# Tuning a minibinder against a DarT domain-containing protein

The target is a DarT domain-containing protein from Bacillales.

Target sequence: MKTAVIAAITKAKGRKSLYHFTRASNLSAIAHLDALLSSTRIDPDFEGERRLMARSVSYDDFSITINAHLKIVDSMIDAATTQEQFRACLDRHVFFWPTLRDCQKMVDTYARREQDEKFAVLEFDAQSLLLEHYAAVKLSKYDSGSSPRFPAHCSYKKSPDMFLPLEHFNTVISSLVPVKASEIREVLVEDQVMDVSKHLRAVYLDNREQLPDCWQCLMKPLADLKVTNAR

Starting minibinder: MDEDYDYYDEYDKKKDKILLKVLDEILKEFKLDKLSEEDYHFIEDRLDYLFYNDDDFDDEEKLEKLLKVVRKYFKKKR

Predicted structure:
Amino acid sequence: MKTAVIAAITKAKGRKSLYHFTRASNLSAIAHLDALLSSTRIDPDFEGERRLMARSVSYDDFSITINAHLKIVDSMIDAATTQEQFRACLDRHVFFWPTLRDCQKMVDTYARREQDEKFAVLEFDAQSLLLEHYAAVKLSKYDSGSSPRFPAHCSYKKSPDMFLPLEHFNTVISSLVPVKASEIREVLVEDQVMDVSKHLRAVYLDNREQLPDCWQCLMKPLADLKVTNAR
Amino acid sequence: MDEDYDYYDEYDKKKDKILLKVLDEILKEFKLDKLSEEDYHFIEDRLDYLFYNDDDFDDEEKLEKLLKVVRKYFKKKR
């Protein structure tokens, strides 16, 4: 039952929101479309092709910048899956962090690596977003877009099978998928997230100039994302 | 190993040196061949926390702090 599954994964105080990391320059497109689009929807001819650097793509008269694919070493990919197949799977989804800690870690990494670039975080009400997109939602217990630095020390492999459809939470038991809410590290929505403004709680950024007018009352500084306690 | 990663600077090098040392020591101490995703994530998360929040500690101090926390974690799991 949809409401019972959603309640189970949003019960904890720190799991009431879903966070989406994006470039501040993308906000105008997101607001106009009222949608978050997967990389495949933005740039379908390049699905699964490795992006070595961020790419700016023209979409509906907007310039949207898509992040590079981080390298995932071959030894971390399940033998039945190719790198291109795994990247294509990732490219077909919109990604969210269910915890503030992991989102802040991504912000800090990109701020260090791309010091001249400006970033934003969109905070969504988890329950309403998950309910509207229920059939398209998948759960991951892994950091799907990267690999551990020392894969020889790890007993797990990545594949599309690591992404658990939301409807199967607590009914599918496997070492590859989350079996309890605390194991969920990423939430994925296939293809796109519609009705963004309906679910949006806050927009974290430092440059008000890049904030769409319709979201002016939702602005918060990026510093508010800072995690001061262990999770 | 480290030449295969797209974004690799001195910050990443320092973290990797500490991480590898902790991984090797923990695997040896607790007689493990490999770590589960949960255990590996615990170690990485605590390392990231030290680098994010503790600019005042040198690398040796960060290593010692991480080992202390990780040993406590594995002793509780038995």

All structures and effects on binding described here are computed predictions, not measurements.

## The target loop around F150 and H153

The first trial makes the replacements Y5F and Y40E in the starting design, our initial template (the best design so far). Binder Y5 has no steady target partner, while Y40, in helix 2, rests against target P148 and C154 and hydrogen-bonds to the backbone of R149 and F150. The sequence containing both is predicted to bind more loosely. It cannot be placed confidently on the target, so its contacts are unknown. Glutamate probably cannot supply tyrosine's packing and reach, although Y5F may also contribute.

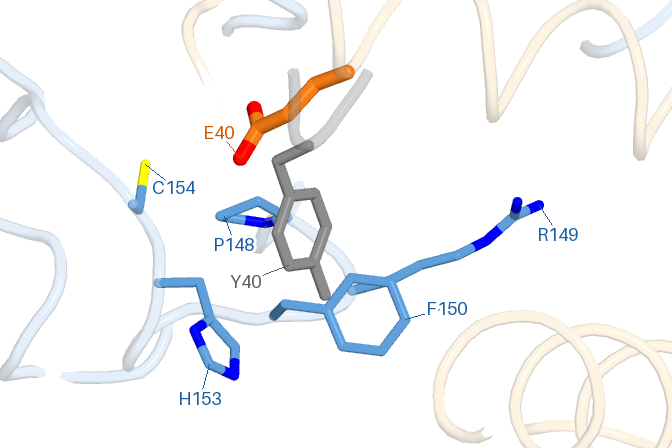
Y40E beside target P148, R149, F150, H153 and C154, with the old side chain gray, the new one orange and target residues blue. Throughout, dashed lines are the polar contacts of just the one model drawn; the text goes by what most predictions agree on, which may be fewer bonds.

The next trial pairs Y40L with L23S. In the template, L23 of helix 1 lies against target F150 and H153. Modelled with the target, this variant is seemingly a weaker binder. No reliable complex emerges, but serine offers little nonpolar surface and leucine has no hydroxyl, so either replacement could loosen the hold on this loop.

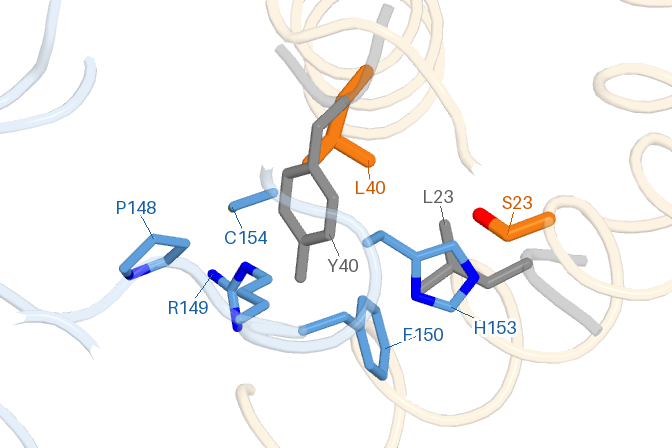
Y40L and L23S with target P148, R149, F150, H153 and C154.

D9E and L19D alter a binder loop residue that forms a salt bridge with target R112 and a helix 1 residue that touches target F150. Predicted affinity is lower than the template's. The binder's position is uncertain, though a charge facing the nonpolar F150 ring is a plausible cost.

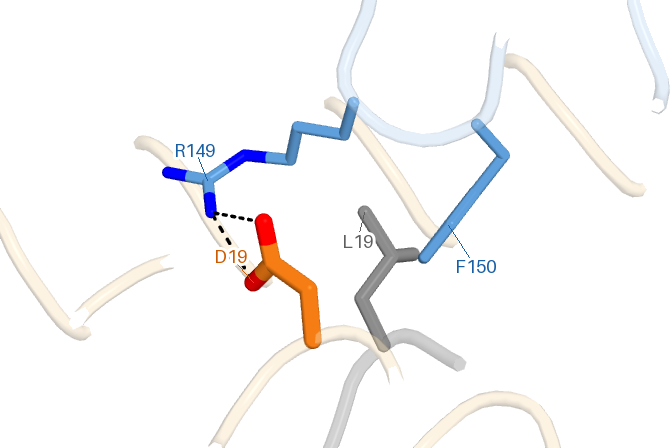
L19D near target R149 and F150.

D12E and K34R both preserve charge. Binder D12 pairs with target R112 and R113, and loop residue K34 lies along target H153, C154 and S155. The sequence containing them is expected to bind more loosely. There is no trustworthy structure to explain why, but side-chain length or shape may matter at one or both positions.

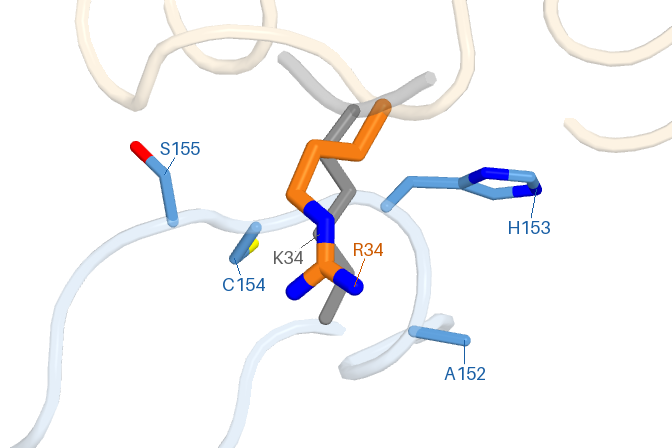
K34R alongside target A152, H153, C154 and S155.

L35F and E37H are also made in the starting design. The backbone of binder L35 hydrogen-bonds to target H153 and S155, and E37 in helix 2 leans on target Y142 and Y156. The modelled variant appears to be a far stronger binder and becomes the template. F35 keeps the backbone bonds and adds packing against H153. H37 retains both tyrosine contacts, touches target K141 and hydrogen-bonds to its backbone, while binder Y52 leaves target D108. The new rings probably fit the target's loops more closely, but neither can be credited alone.

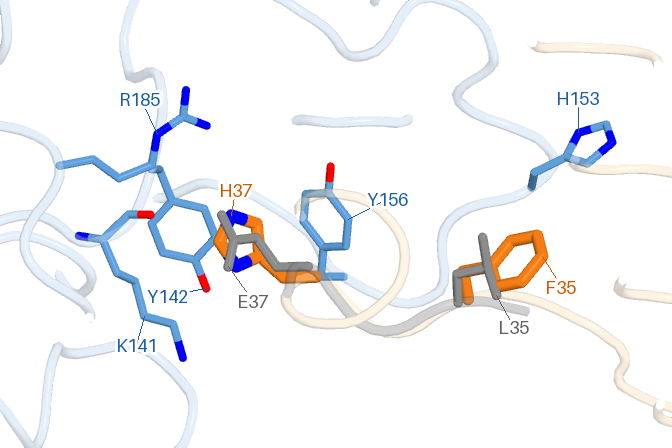
L35F and E37H among target K141, Y142, H153, Y156 and R185.

D4A and F35M come next. Binder D4 forms a salt bridge with target R50 and touches K71, while F35 meets target H153. Computed affinity is far lower than the template's. A4 only grazes target L70, and M35 keeps the backbone bonds without the H153 packing. Losing both a charge pair and a ring contact may explain the size of the drop.

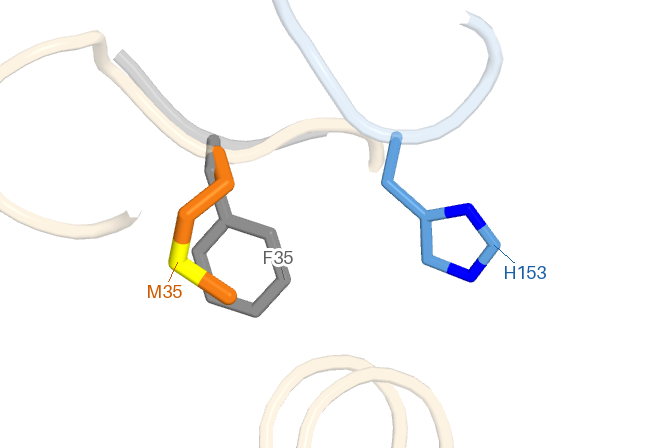
F35M next to target H153.

E3D and Y40W change a binder residue that just brushes target L52 and the tyrosine seated against target P148 and C154. This sequence is predicted to bind far more loosely. Its placement is unresolved, but tryptophan may be too bulky and cannot reproduce tyrosine's hydrogen-bond geometry. A need for tyrosine would fit all three replacements at position 40, though none is tested alone.

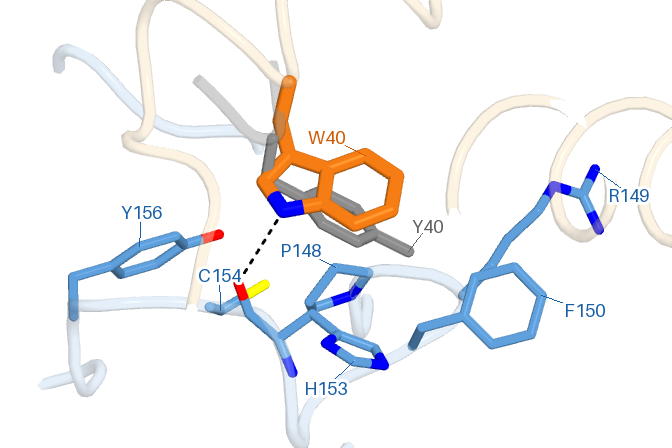
Y40W with target P148, R149, F150, H153, C154 and Y156.

Y8F is combined with F35M. Binder Y8 contacts target R149, and F35 rests on target H153. In the model, the variant seems a weaker binder. F8 has no lasting target contact and M35 again loses the H153 packing, although binder K34 gains a hydrogen bond to the backbone of target A152. The repeated loss suggests that a ring helps at position 35, but the Y8 hydroxyl may matter too.

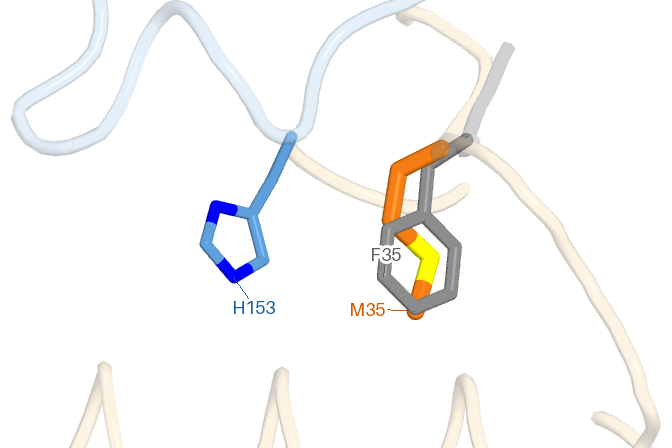
F35M and target H153.

F35Q and H37V replace the ring on target H153 and the ring against target K141, Y142 and Y156. Predicted affinity falls far below the template's, so F35 and H37 stay. No dependable arrangement is found, but the result is consistent with at least one ring supporting the interface.

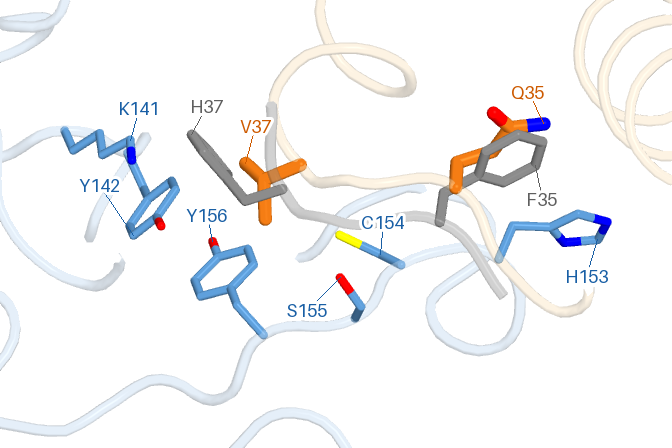
F35Q and H37V amid target K141, Y142, H153, C154, S155 and Y156.

## The target's arginines and their neighbors

D12K and L19I both lie in helix 1. In the current template, D12 forms salt bridges with target R112 and R149, and L19 touches R149 and F150. The sequence containing them is expected to bind more loosely. K12 finds no steady partner and I19 reaches only F150, while binder E44 and D48 pair with R149. A positive charge near arginines is a likely penalty, and reduced packing may add to it.

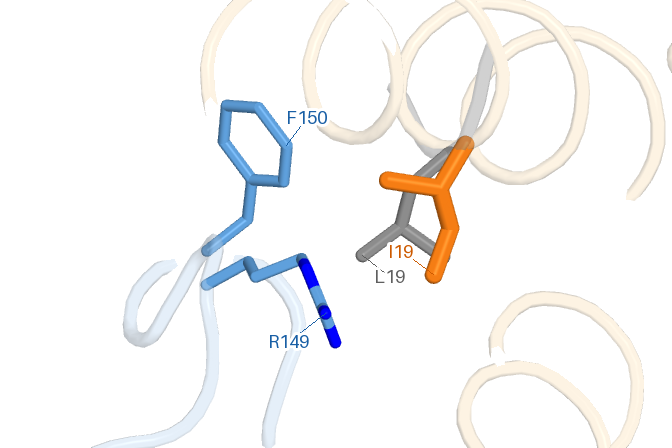
L19I beside target R149 and F150.

H37M and D45E lie in helix 2, where H37 engages target K141, Y142 and Y156, and D45 pairs with target R101. The modelled complex suggests a weaker binder. M37 keeps the tyrosines but loses K141. E45 switches to target R185 and approaches the like-charged target D102. Elsewhere, binder Y40 and Y52 gain packing, and K34 loses target S155. The missing K141 hydrogen bond, the repulsion or both may outweigh the gains.

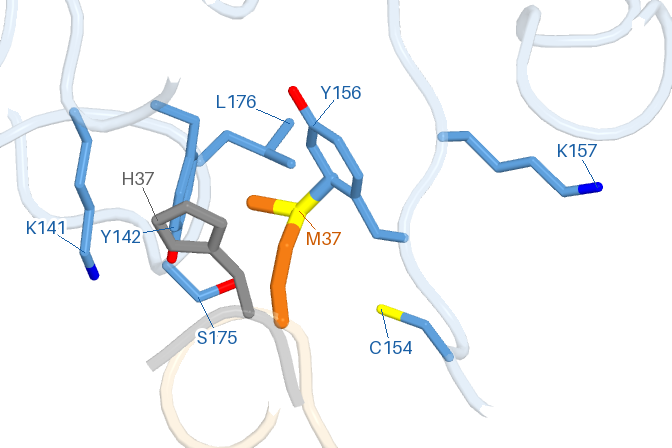
H37M with nearby target residues, including K141, Y142, C154 and Y156.

S36N and Y49D change a binder loop residue that skims target S155 and Y156 and a helix 2 tyrosine lying against target R101. Predicted affinity is higher than the template's, and both replacements carry forward. N36 remains peripheral, whereas D49 forms a salt bridge with R101, and binder Y52 settles against target R101 and Q104. The new charge pair is a plausible explanation, though its effect is not separated from that of S36N.

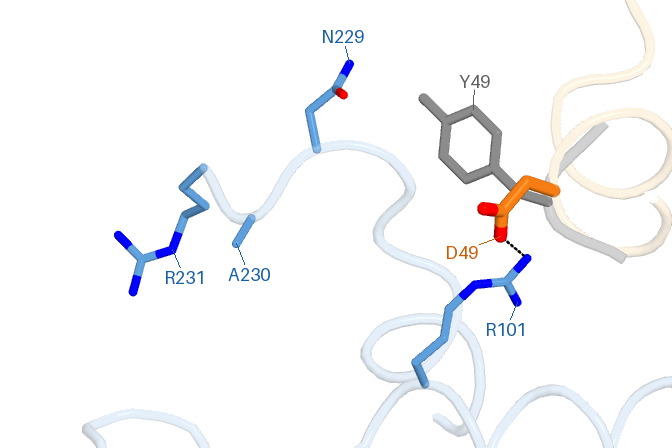
Y49D near target R101, N229, A230 and R231.

D9E and L23F enlarge the aspartate paired with target R112 and the leucine against target F150 and H153. The resulting sequence is predicted to bind far more loosely. E9 touches R112 without a salt bridge. F23 keeps its neighbors, but binder D24 loses its hydrogen bond to H153, and binder Y7 and Y52 lose packing. Binder E38 and R46 also approach like charges, target E183 and R101. The larger side chains may shift the whole binder out of its fit.

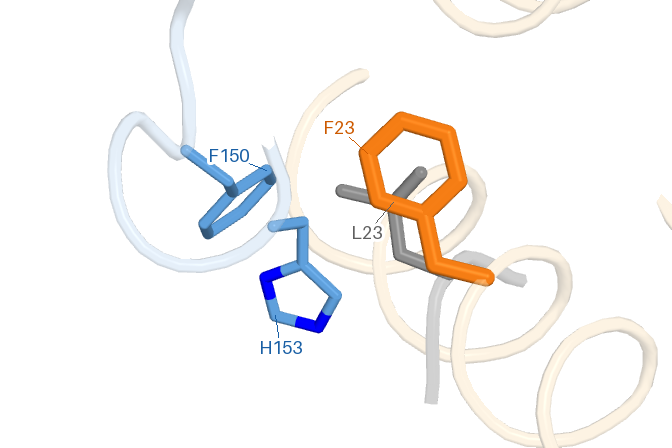
L23F beside target F150 and H153.

H41S and L63E affect helix 2, where H41 hydrogen-bonds to target Y156, and helix 3, where L63 has no regular target contact. As modelled, this variant is seemingly a stronger binder, and it becomes the template. S41 scarcely reaches target R185, and E63 has no steady partner. The contacts do not explain the gain.

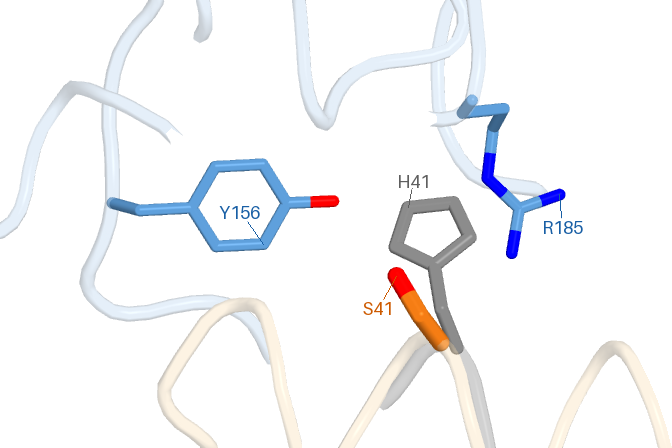
H41S with target Y156 and R185.

K15Q and D45Q each remove a charge. Binder K15 lies against the like-charged target R149, while D45 now forms salt bridges with target K105 and R185 and a backbone hydrogen bond to R101. Computed affinity is lower than the template's, so neither is kept. Q15 hydrogen-bonds to R149, but binder D12 loses its salt bridge there, and Q45 only brushes R185. The lost charge pairs probably cost more than the relieved repulsion returns.

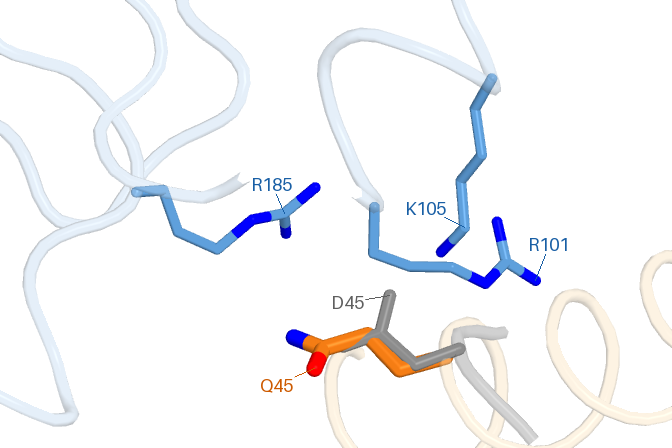
D45Q among target R101, K105 and R185.

## The interface as a whole

The best design carries L35F, S36N, E37H, H41S, Y49D and L63E. Its interface is modelled with confidence, and it is predicted to bind far more tightly than the start.

Final sequence: MDEDYDYYDEYDKKKDKILLKVLDEILKEFKLDKFNHEDYSFIEDRLDDLFYNDDDFDDEEKEEKLLKVVRKYFKKKR

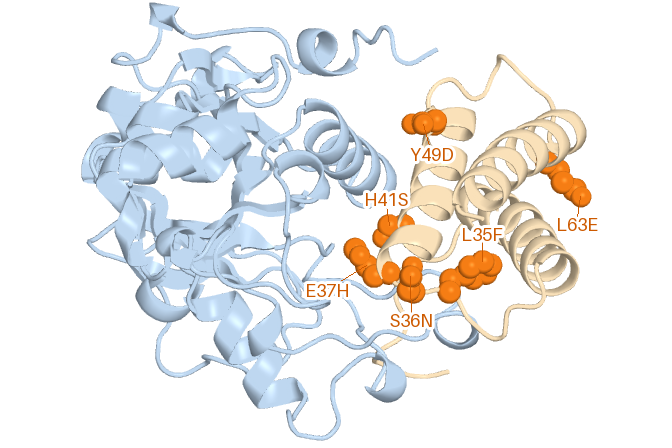
The final complex, with the target pale blue, the binder pale orange and side chains that differ from the start as orange spheres.

The predictions favor a binder that closely covers the target loop from P148 to Y156. Binder L19, L20, L23 and L27 supply nonpolar surface for target F150 and H153, K34 lies along the loop, and Y40 combines packing with hydrogen bonds to the target backbone. The binder pair F35 and H37 is also favored, although in the final model F35 holds the target only through its backbone.

Around this center, the predictions favor acidic side chains facing the target's positive charges: binder D4 and D6 at target R50, D9 and D12 at R112, D12 and D16 at R149, D45 and D48 at K105, and D49 at R101. They argue against removing such charges, making the leucines polar or replacing Y40. Even lengthening aspartate to glutamate at position 9, 12 or 45 accompanies weaker predicted binding. Because every trial changes two residues, each single-position preference remains an inference.